Substitutions in a minibinder against a Peribacillus thioredoxin family protein

The target was a thioredoxin family protein from Peribacillus.

Target sequence: MSIHSFSLEQLQQNILDNEIYGIYIYTPICGTCQVASKMLTVVESMLHELKVERIDLNFLPDLANHYKIESVPCFLLFENGTLKERIYAFQSVPDLYTKLNR

Starting binder sequence: QSKKELRKEFFKAAKRAYNKYINEGLSKDSEEYEIIEELYEVFVKNFDYKDRDDEEKEYVKKMKKVLNQ

Folding the sequences together gives this model.
């Protein structure tokens, strides 16, 4: 049941439908997630082919088990359906840009 | 990607966000304001004043003015 935008099935379909696809995973009580989200917003504005879905893990907890997500914030980058980057450390905008510039 | 190449890519993004913010009369609640805020910090922290060209210096000042209003 996708009560907060997406089901796992919808995300998996989006991964297949896009050459480059990102999933940003957070929770509202995560202290660093706001800062990470701001960094991601800047990078999204620079990488026009990158589509990103932001997922509150509380409303799709099966995502954590399926993709082995160990903590939030987390960003997963898929290229042609394959997981290419798993990011937990959002150190700086330049670092994030370099990792996601495909 | 060289530090100069990164600076130029971040400058393009900063200029785009600033110009849209001003030309469209956007508010502090806008995504563009958030981008300006973050890119100002990127420039200050990562790119020395002496390495910036004249246009980059101008826009760093413009971003600072927006953030201080």
């Amino acid at each position: 049941m996708s009560i907060h935008s997406f089901s796992l099935e919808q995300l998996q379909q989006n991964i297949l439908d896009n050459e480059i696809y990102g999933i940003y995973i957070y929770t509202p009580i995560c202290g660093t997630c706001q800062v990470a989200s701001k960094m991601l917003t800047v990078v999204e504005s620079m990488l026009h082919e990158l589509k990103v879905e932001r997922i509150d893990l509380n409303f799709l907890p099966d995502l954590a088990n399926h993709y082995k997500i160990e903590s939030v914030p987390c960003f997963l980058l898929f290229e042609n359906g394959t997981l290419k980057e798993r990011i937990y450390a959002f150190q700086s905008v330049p670092d994030l840009y370099t990792k996601l510039n495909r | 990607q060289s530090k100069k190449e990164l600076r130029k890519e971040f400058f393009k993004a900063a200029k785009r966000a600033y110009n849209k913010y001003i030309n469209e009369g956007l508010s502090k609640d806008s995504e563009e304001y958030e981008i300006i805020e973050e890119l100002y910090e990127v420039f200050v922290k990562n790119f020395d004043y002496k390495d910036r060209d004249d246009e980059e210096k101008e826009y760093v000042k413009k971003m600072k003015k927006v953030l201080n209003q």

All structures and effects on binding described here were computed predictions, and none was measured.

Round 1 made the substitutions Q1M, E34I and E38L in the starting binder. Its terminal Q1 had grazed target Y97 and N101, while in its second helix E34 had packed against target K38, and E38 against target K38 and V42. The predicted verdict was an improved binder, which became the reference, the design on which further substitutions were made and judged. M1 rested on target Y97, I34 kept the lysine contact, and L38 added target M39. Nonpolar side chains probably suited this surface, though the round could not apportion the credit.

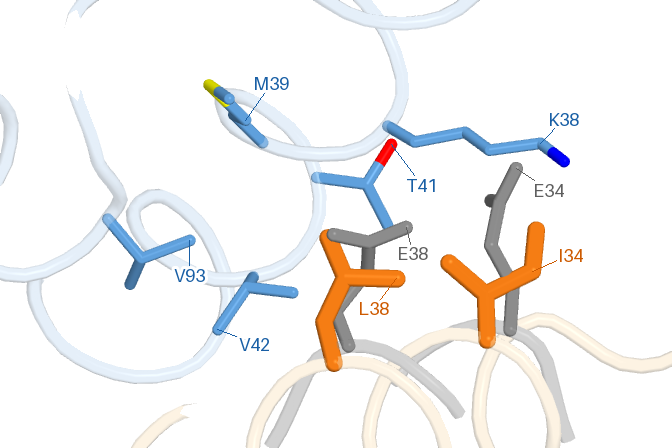
E38L and E34I near target K38, M39 and V42, with old side chains gray, new ones orange and target residues blue. Each close-up shows one of several predicted models, with close polar atoms joined by dashes; the text follows the consensus of the predictions, so the two can differ.

Round 2 tested L39S, at a second-helix leucine that lay against target V42. The computed effect on binding was strongly unfavorable. Serine scarcely reached the valine, and binder F10 and A13 lost their packing on target Y97 and M46, respectively. The leucine's bulk apparently helped seat both helices.

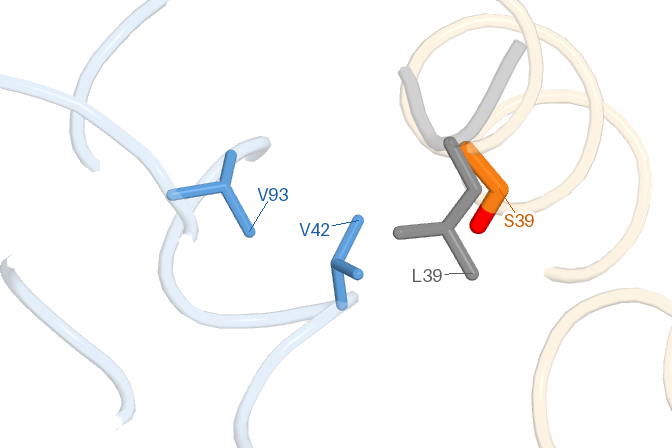
L39S beside target V42 and V93.

Round 3 introduced E9W in the first helix, where glutamate had brushed target M46 and Y97. The substitution was predicted to impair binding severely. No reliable bound arrangement emerged, so crowding by the large ring was only a possible explanation.

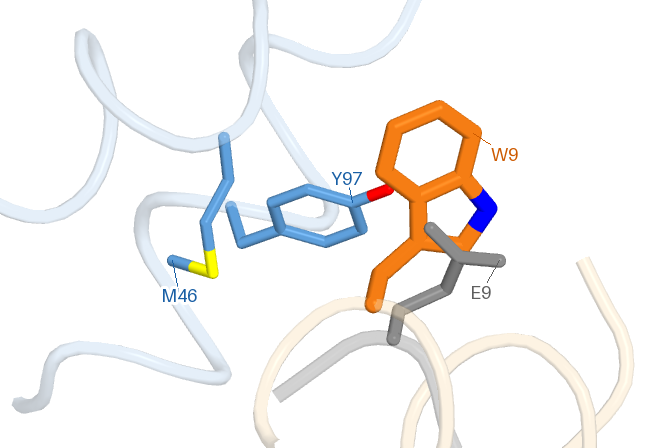
E9W beside target M46 and Y97.

Round 4 applied R16L to a first-helix arginine that hydrogen-bonded to the backbone of target S45. It yielded a binder modelled as equivalent to the reference and was not kept. Leucine found no steady partner, suggesting that the hydrogen bond contributed little.

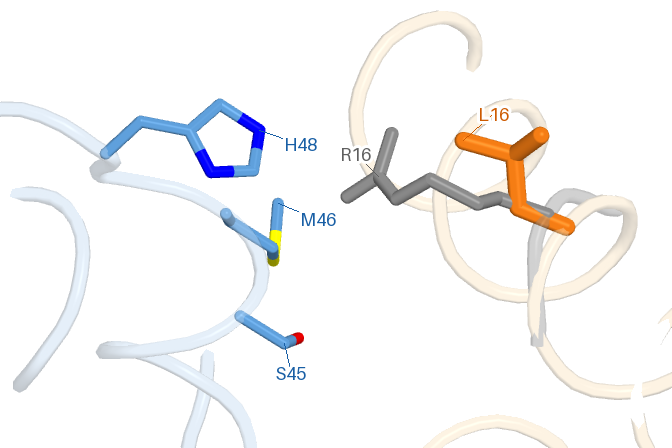
R16L near target S45, M46 and H48.

Round 5 examined I34E, restoring the original residue where isoleucine leaned on target K38. This seemed to hurt predicted binding greatly. Glutamate still packed against the lysine, but binder L38 lost target M39. The reversal showed that I34 mattered, perhaps because the lysine's hydrocarbon stem was better served by a nonpolar neighbor than by an opposite charge.

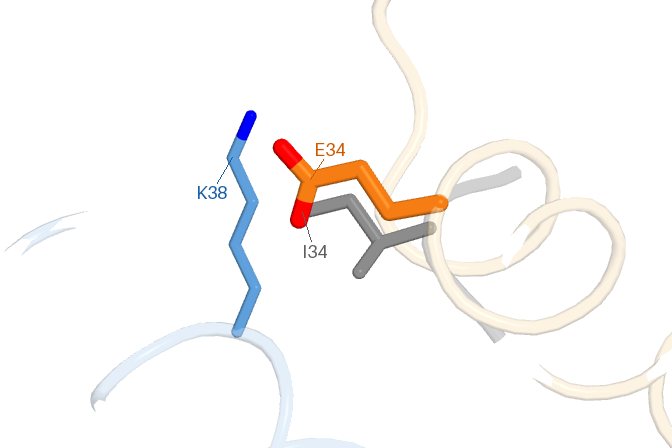
I34E beside target K38.

Round 6 combined I35G, L38D and V42I in the second helix. Binder I35 had touched target V42, binder L38 target K38, M39 and V42, and binder V42 target V93 and P94. The prediction was a badly impaired binder, which could not be placed with confidence. Glycine may have weakened the helix, or aspartate brought charge into a nonpolar patch, but neither was tested alone.

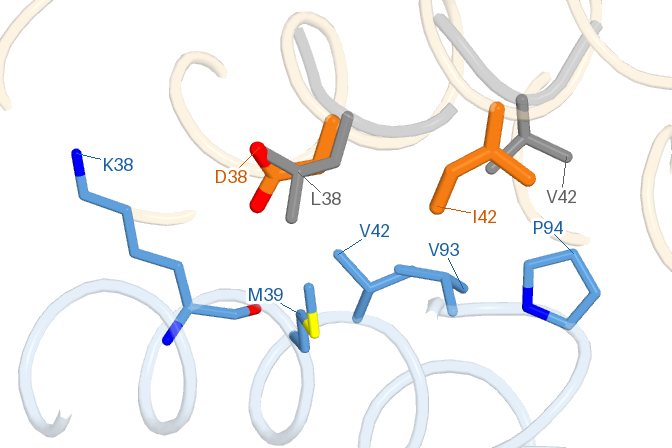
L38D and V42I, overlaid on the reference pose, near target K38, M39, V42, V93 and P94.

Round 7 evaluated F10Y, L39V and N46I. F10, in the first helix, had packed among target M46, V93, P94 and Y97. In the second, L39 had met target V42 and N46 had skimmed target P94. The predicted effect was highly unfavorable. With no dependable complex to inspect, an ill-fitting hydroxyl at position 10 and a shorter side chain at 39 were both plausible causes.

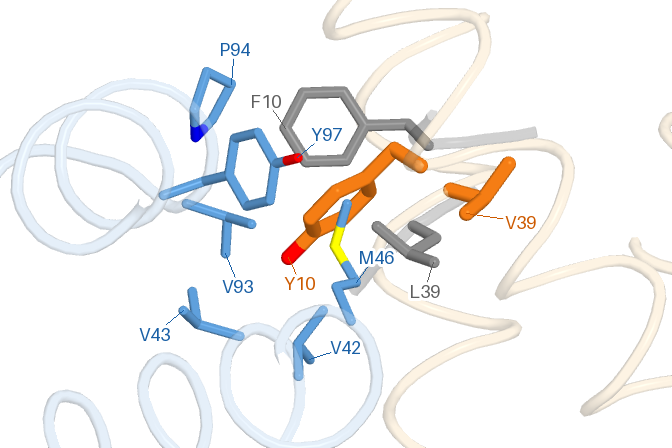
F10Y and L39V, overlaid on the reference pose, near target V42, M46, V93, P94 and Y97.

Round 8 introduced E9K, R16G and I35L. E9 had lain at the edge of target M46 and Y97, R16 had bonded to target S45, and I35 had touched target V42. Together they left predicted binding about the same, and the reference stood. K9 stayed peripheral, G16 lost the bond and L35 shifted to target S45. Binder N46 gained packing on target P94, while contacts with target K38, M39 and T41 were lost. Gains and losses may have balanced.

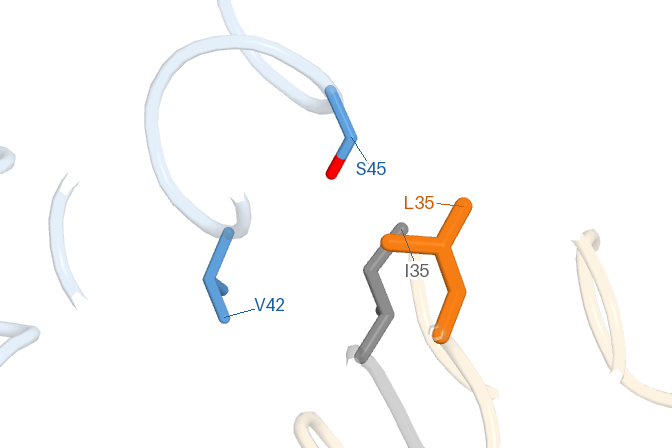
I35L beside target V42 and S45.

Round 9 applied V42M to the binder valine that sat against target V93 and P94. It yielded a binder expected to be looser than the reference. Methionine retained only the proline contact, so the compact, branched valine probably fitted better.

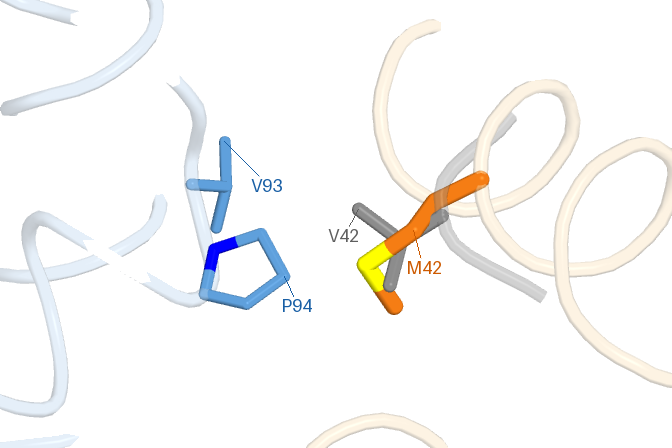
Binder V42M beside target V93 and P94.

Round 10 examined E31Q, I35Y and N46T, at second-helix residues that had touched target T41, V42 and, faintly, P94, respectively. Predicted binding suffered greatly. Q31 had no stable contact, Y35 lay on target T41 and S45, and T46 remained marginal. Despite new contacts elsewhere, binder I34 lost target K38 and binder L38 lost target M39. The bulky tyrosine may have displaced the helix, though its effect was not isolated.

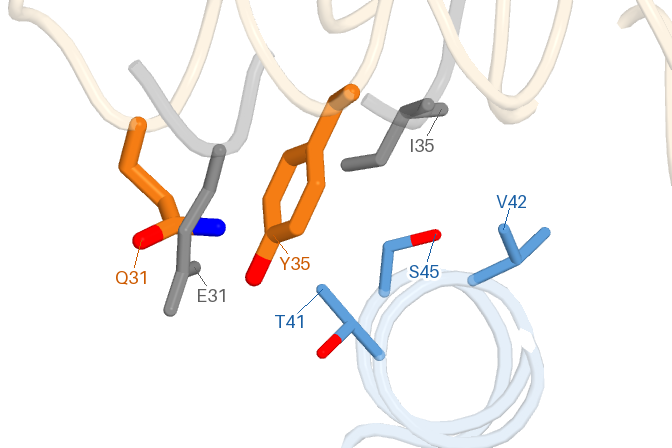
I35Y and E31Q near target T41, V42 and S45.

Round 11 combined E9Q, A13F and I35T. E9 had grazed target M46 and Y97, A13 had nestled against that methionine, and I35 had met target V42. The computed verdict was a much poorer binder, with no trustworthy placement. Phenylalanine might not have fitted the alanine's space, but the other substitutions could also have contributed.

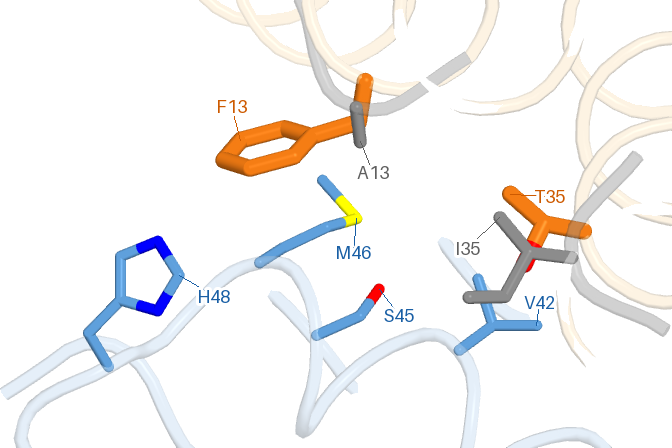
A13F and I35T, overlaid on the reference pose, near target V42, S45 and M46.

Round 12 evaluated N46Y, where the binder's asparagine had only just reached target P94. The predicted effect was favorable, and this variant became the reference. Tyrosine packed against the proline, probably because an aromatic face offers a broad, complementary surface to a proline ring.

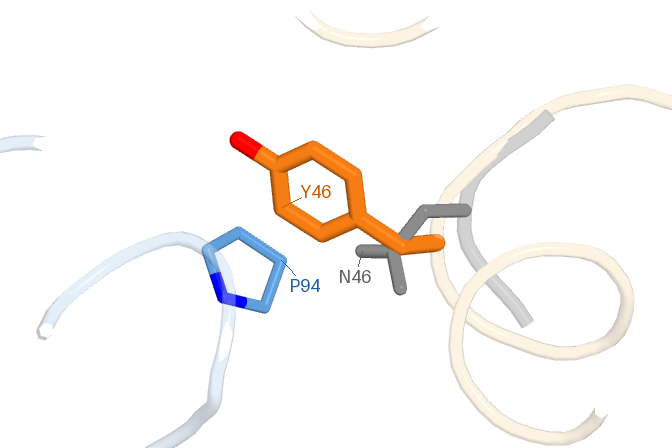
N46Y beside target P94.

Round 13 introduced L38V at a leucine that now contacted target K38, M39, V42 and V93. It had no appreciable effect on modelled binding and was not retained. Valine kept only target V42, while binder E37 formed a salt bridge with target K38 that may have offset the lost packing.

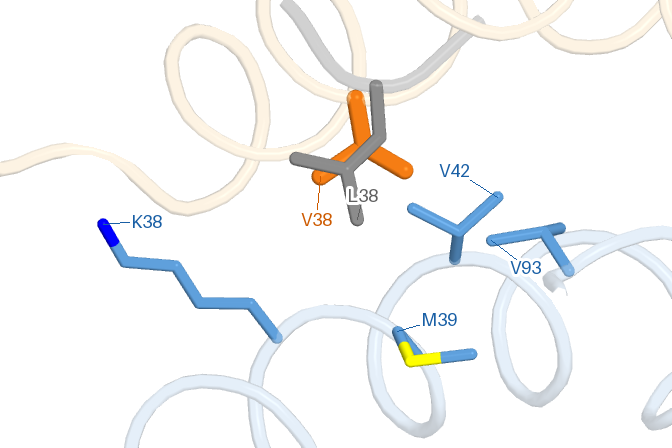
L38V near target K38, M39, V42 and V93.

Round 14 applied M1Y to the terminal methionine, which rested on target Y97. The result was a looser binder in the prediction. Tyrosine instead hydrogen-bonded to N101 in a target loop, apparently a poor exchange for nonpolar packing.

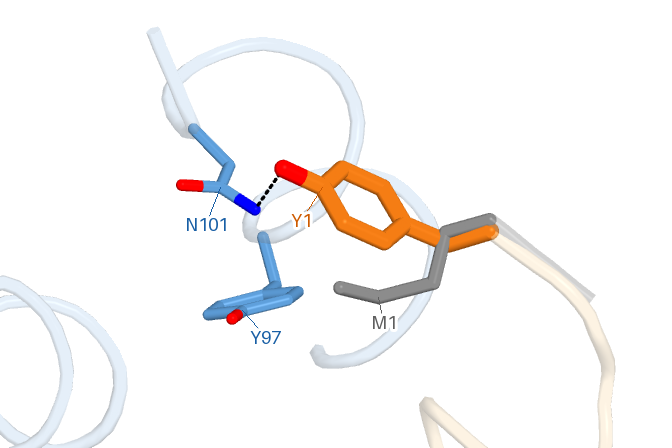
M1Y beside target Y97 and N101.

Round 15 examined M1F, E9R and I34T. M1 had packed against target Y97, E9 had brushed target M46 and Y97, and I34 had leaned on target K38. The set appeared to hurt predicted binding. F1 touched target Y97 and N101, R9 packed against and hydrogen-bonded to that tyrosine, and T34 still met the lysine. These contacts did not explain the decline, although round 5 made the loss of isoleucine a suspect.

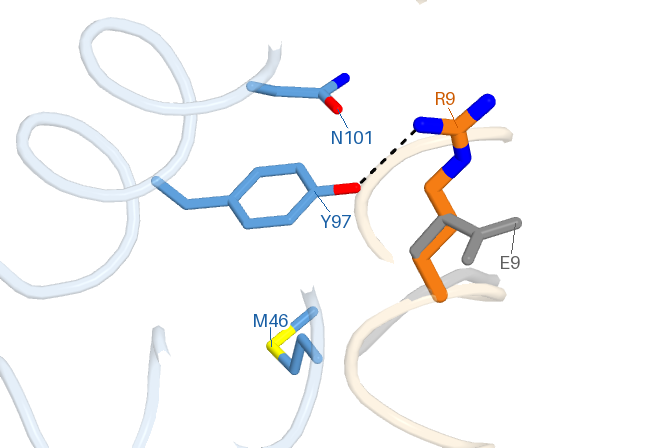
E9R near target M46, Y97 and N101.

Round 16 tested L38Q, again replacing the leucine that touched target K38, M39, V42 and V93. The predicted verdict was an equivalent binder, so leucine stayed. Glutamine kept target K38 and V42, binder I34 gained target T41, and the salt bridge from binder E37 reappeared. The leucine's wider reach thus seemed dispensable when its neighbors compensated.

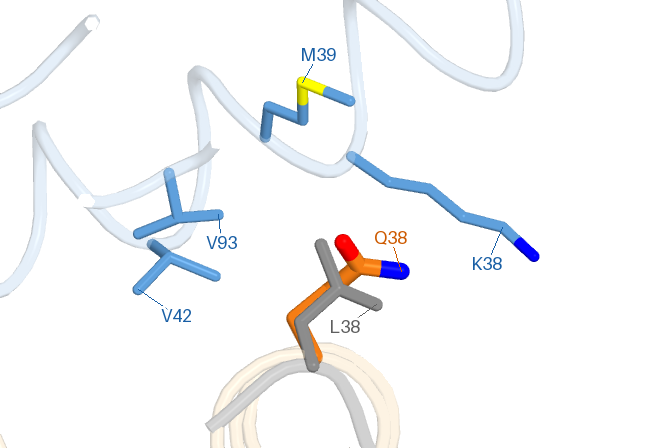
L38Q near target K38, M39, V42 and V93.

Round 17 evaluated F10L, R16K and L39V. F10 had spanned target M46, V93, P94 and Y97, R16 had bonded to target S45, and L39 had pressed on target V42. The computed effect was strongly unfavorable. L10 retained only target M46, while K16 and V39 hardly reached target H48 and V42, respectively. Neighboring contacts also shifted. The smaller side chains at 10 and 39 probably underfilled the center of the interface.

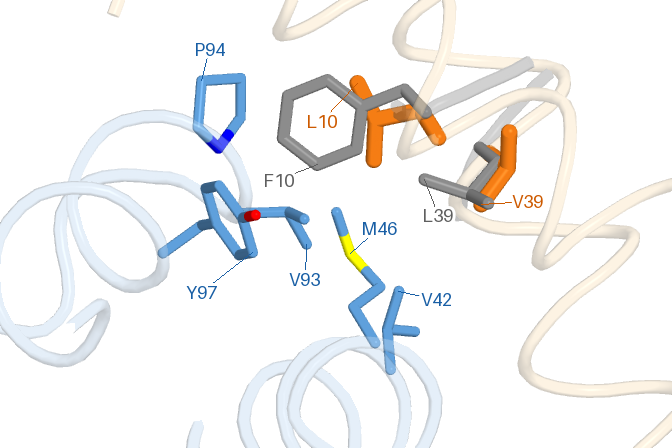
F10L and L39V near target V42, M46, V93, P94 and Y97.

Round 18 introduced F10W, R16Y and I34K, replacing that same central phenylalanine, the arginine bonded to target S45 and the isoleucine on target K38. Together they were predicted to impair binding severely, and no credible complex was obtained. An oversized ring or repulsion between the lysines could have been responsible.

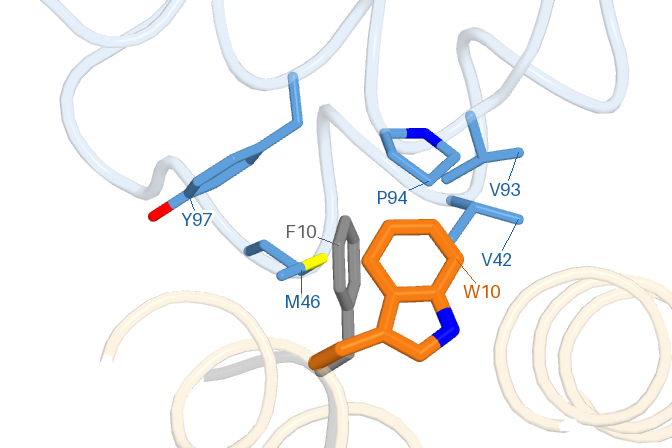
F10W, overlaid on the reference pose, near target V42, M46, V93, P94 and Y97.

Round 19 applied F10W alone to the phenylalanine lodged among target M46, V93, P94 and Y97. It yielded a binder predicted to be far looser, again without a reliable placement. Tryptophan was therefore sufficient for a large loss, presumably because it exceeded the space that phenylalanine filled.

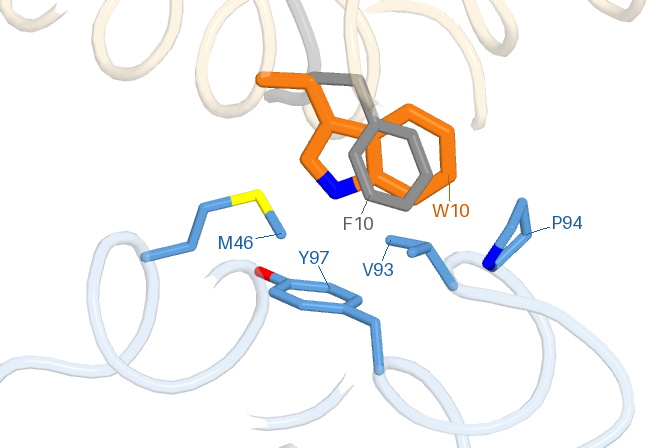
F10W near target M46, V93, P94 and Y97.

The best design was the reference from round 12, carrying Q1M, E34I, E38L and N46Y. Its interface was modelled with confidence, and it was predicted to bind far better than the starting binder.

Final binder sequence: MSKKELRKEFFKAAKRAYNKYINEGLSKDSEEYIIIELLYEVFVKYFDYKDRDDEEKEYVKKMKKVLNQ

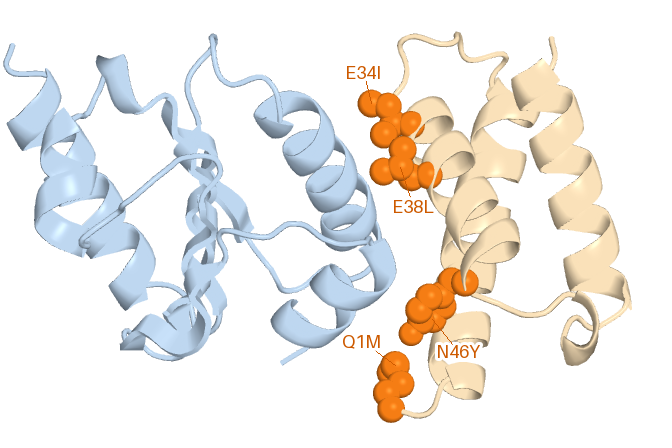
The final complex, with the target pale blue, the binder pale orange and side chains that differ from the start as orange spheres.

Overall, the predictions favored a closely fitted nonpolar face covering two helical stretches of the target, K38 to M46 and V93 to Y97. At its center were binder F10, spanning both, and binder L39 against target V42. Around them, the favored binder residues were isoleucine at 34 on target K38, compact valine at 42 on target V93 and P94, tyrosine at 46 on that proline, and methionine at 1 on target Y97. Small A13 and aliphatic I35 also appeared suitable, though they were changed only in combinations.

Binder position 16 could give up its hydrogen bond, and position 38 accepted leucine, valine or glutamine. The predictions disfavored tryptophan at 9 or 10, serine at 39, glutamate at 34, methionine at 42 and tyrosine at 1. They favored keeping the size and nonpolar character of the central side chains while extending the packing selectively at the edges.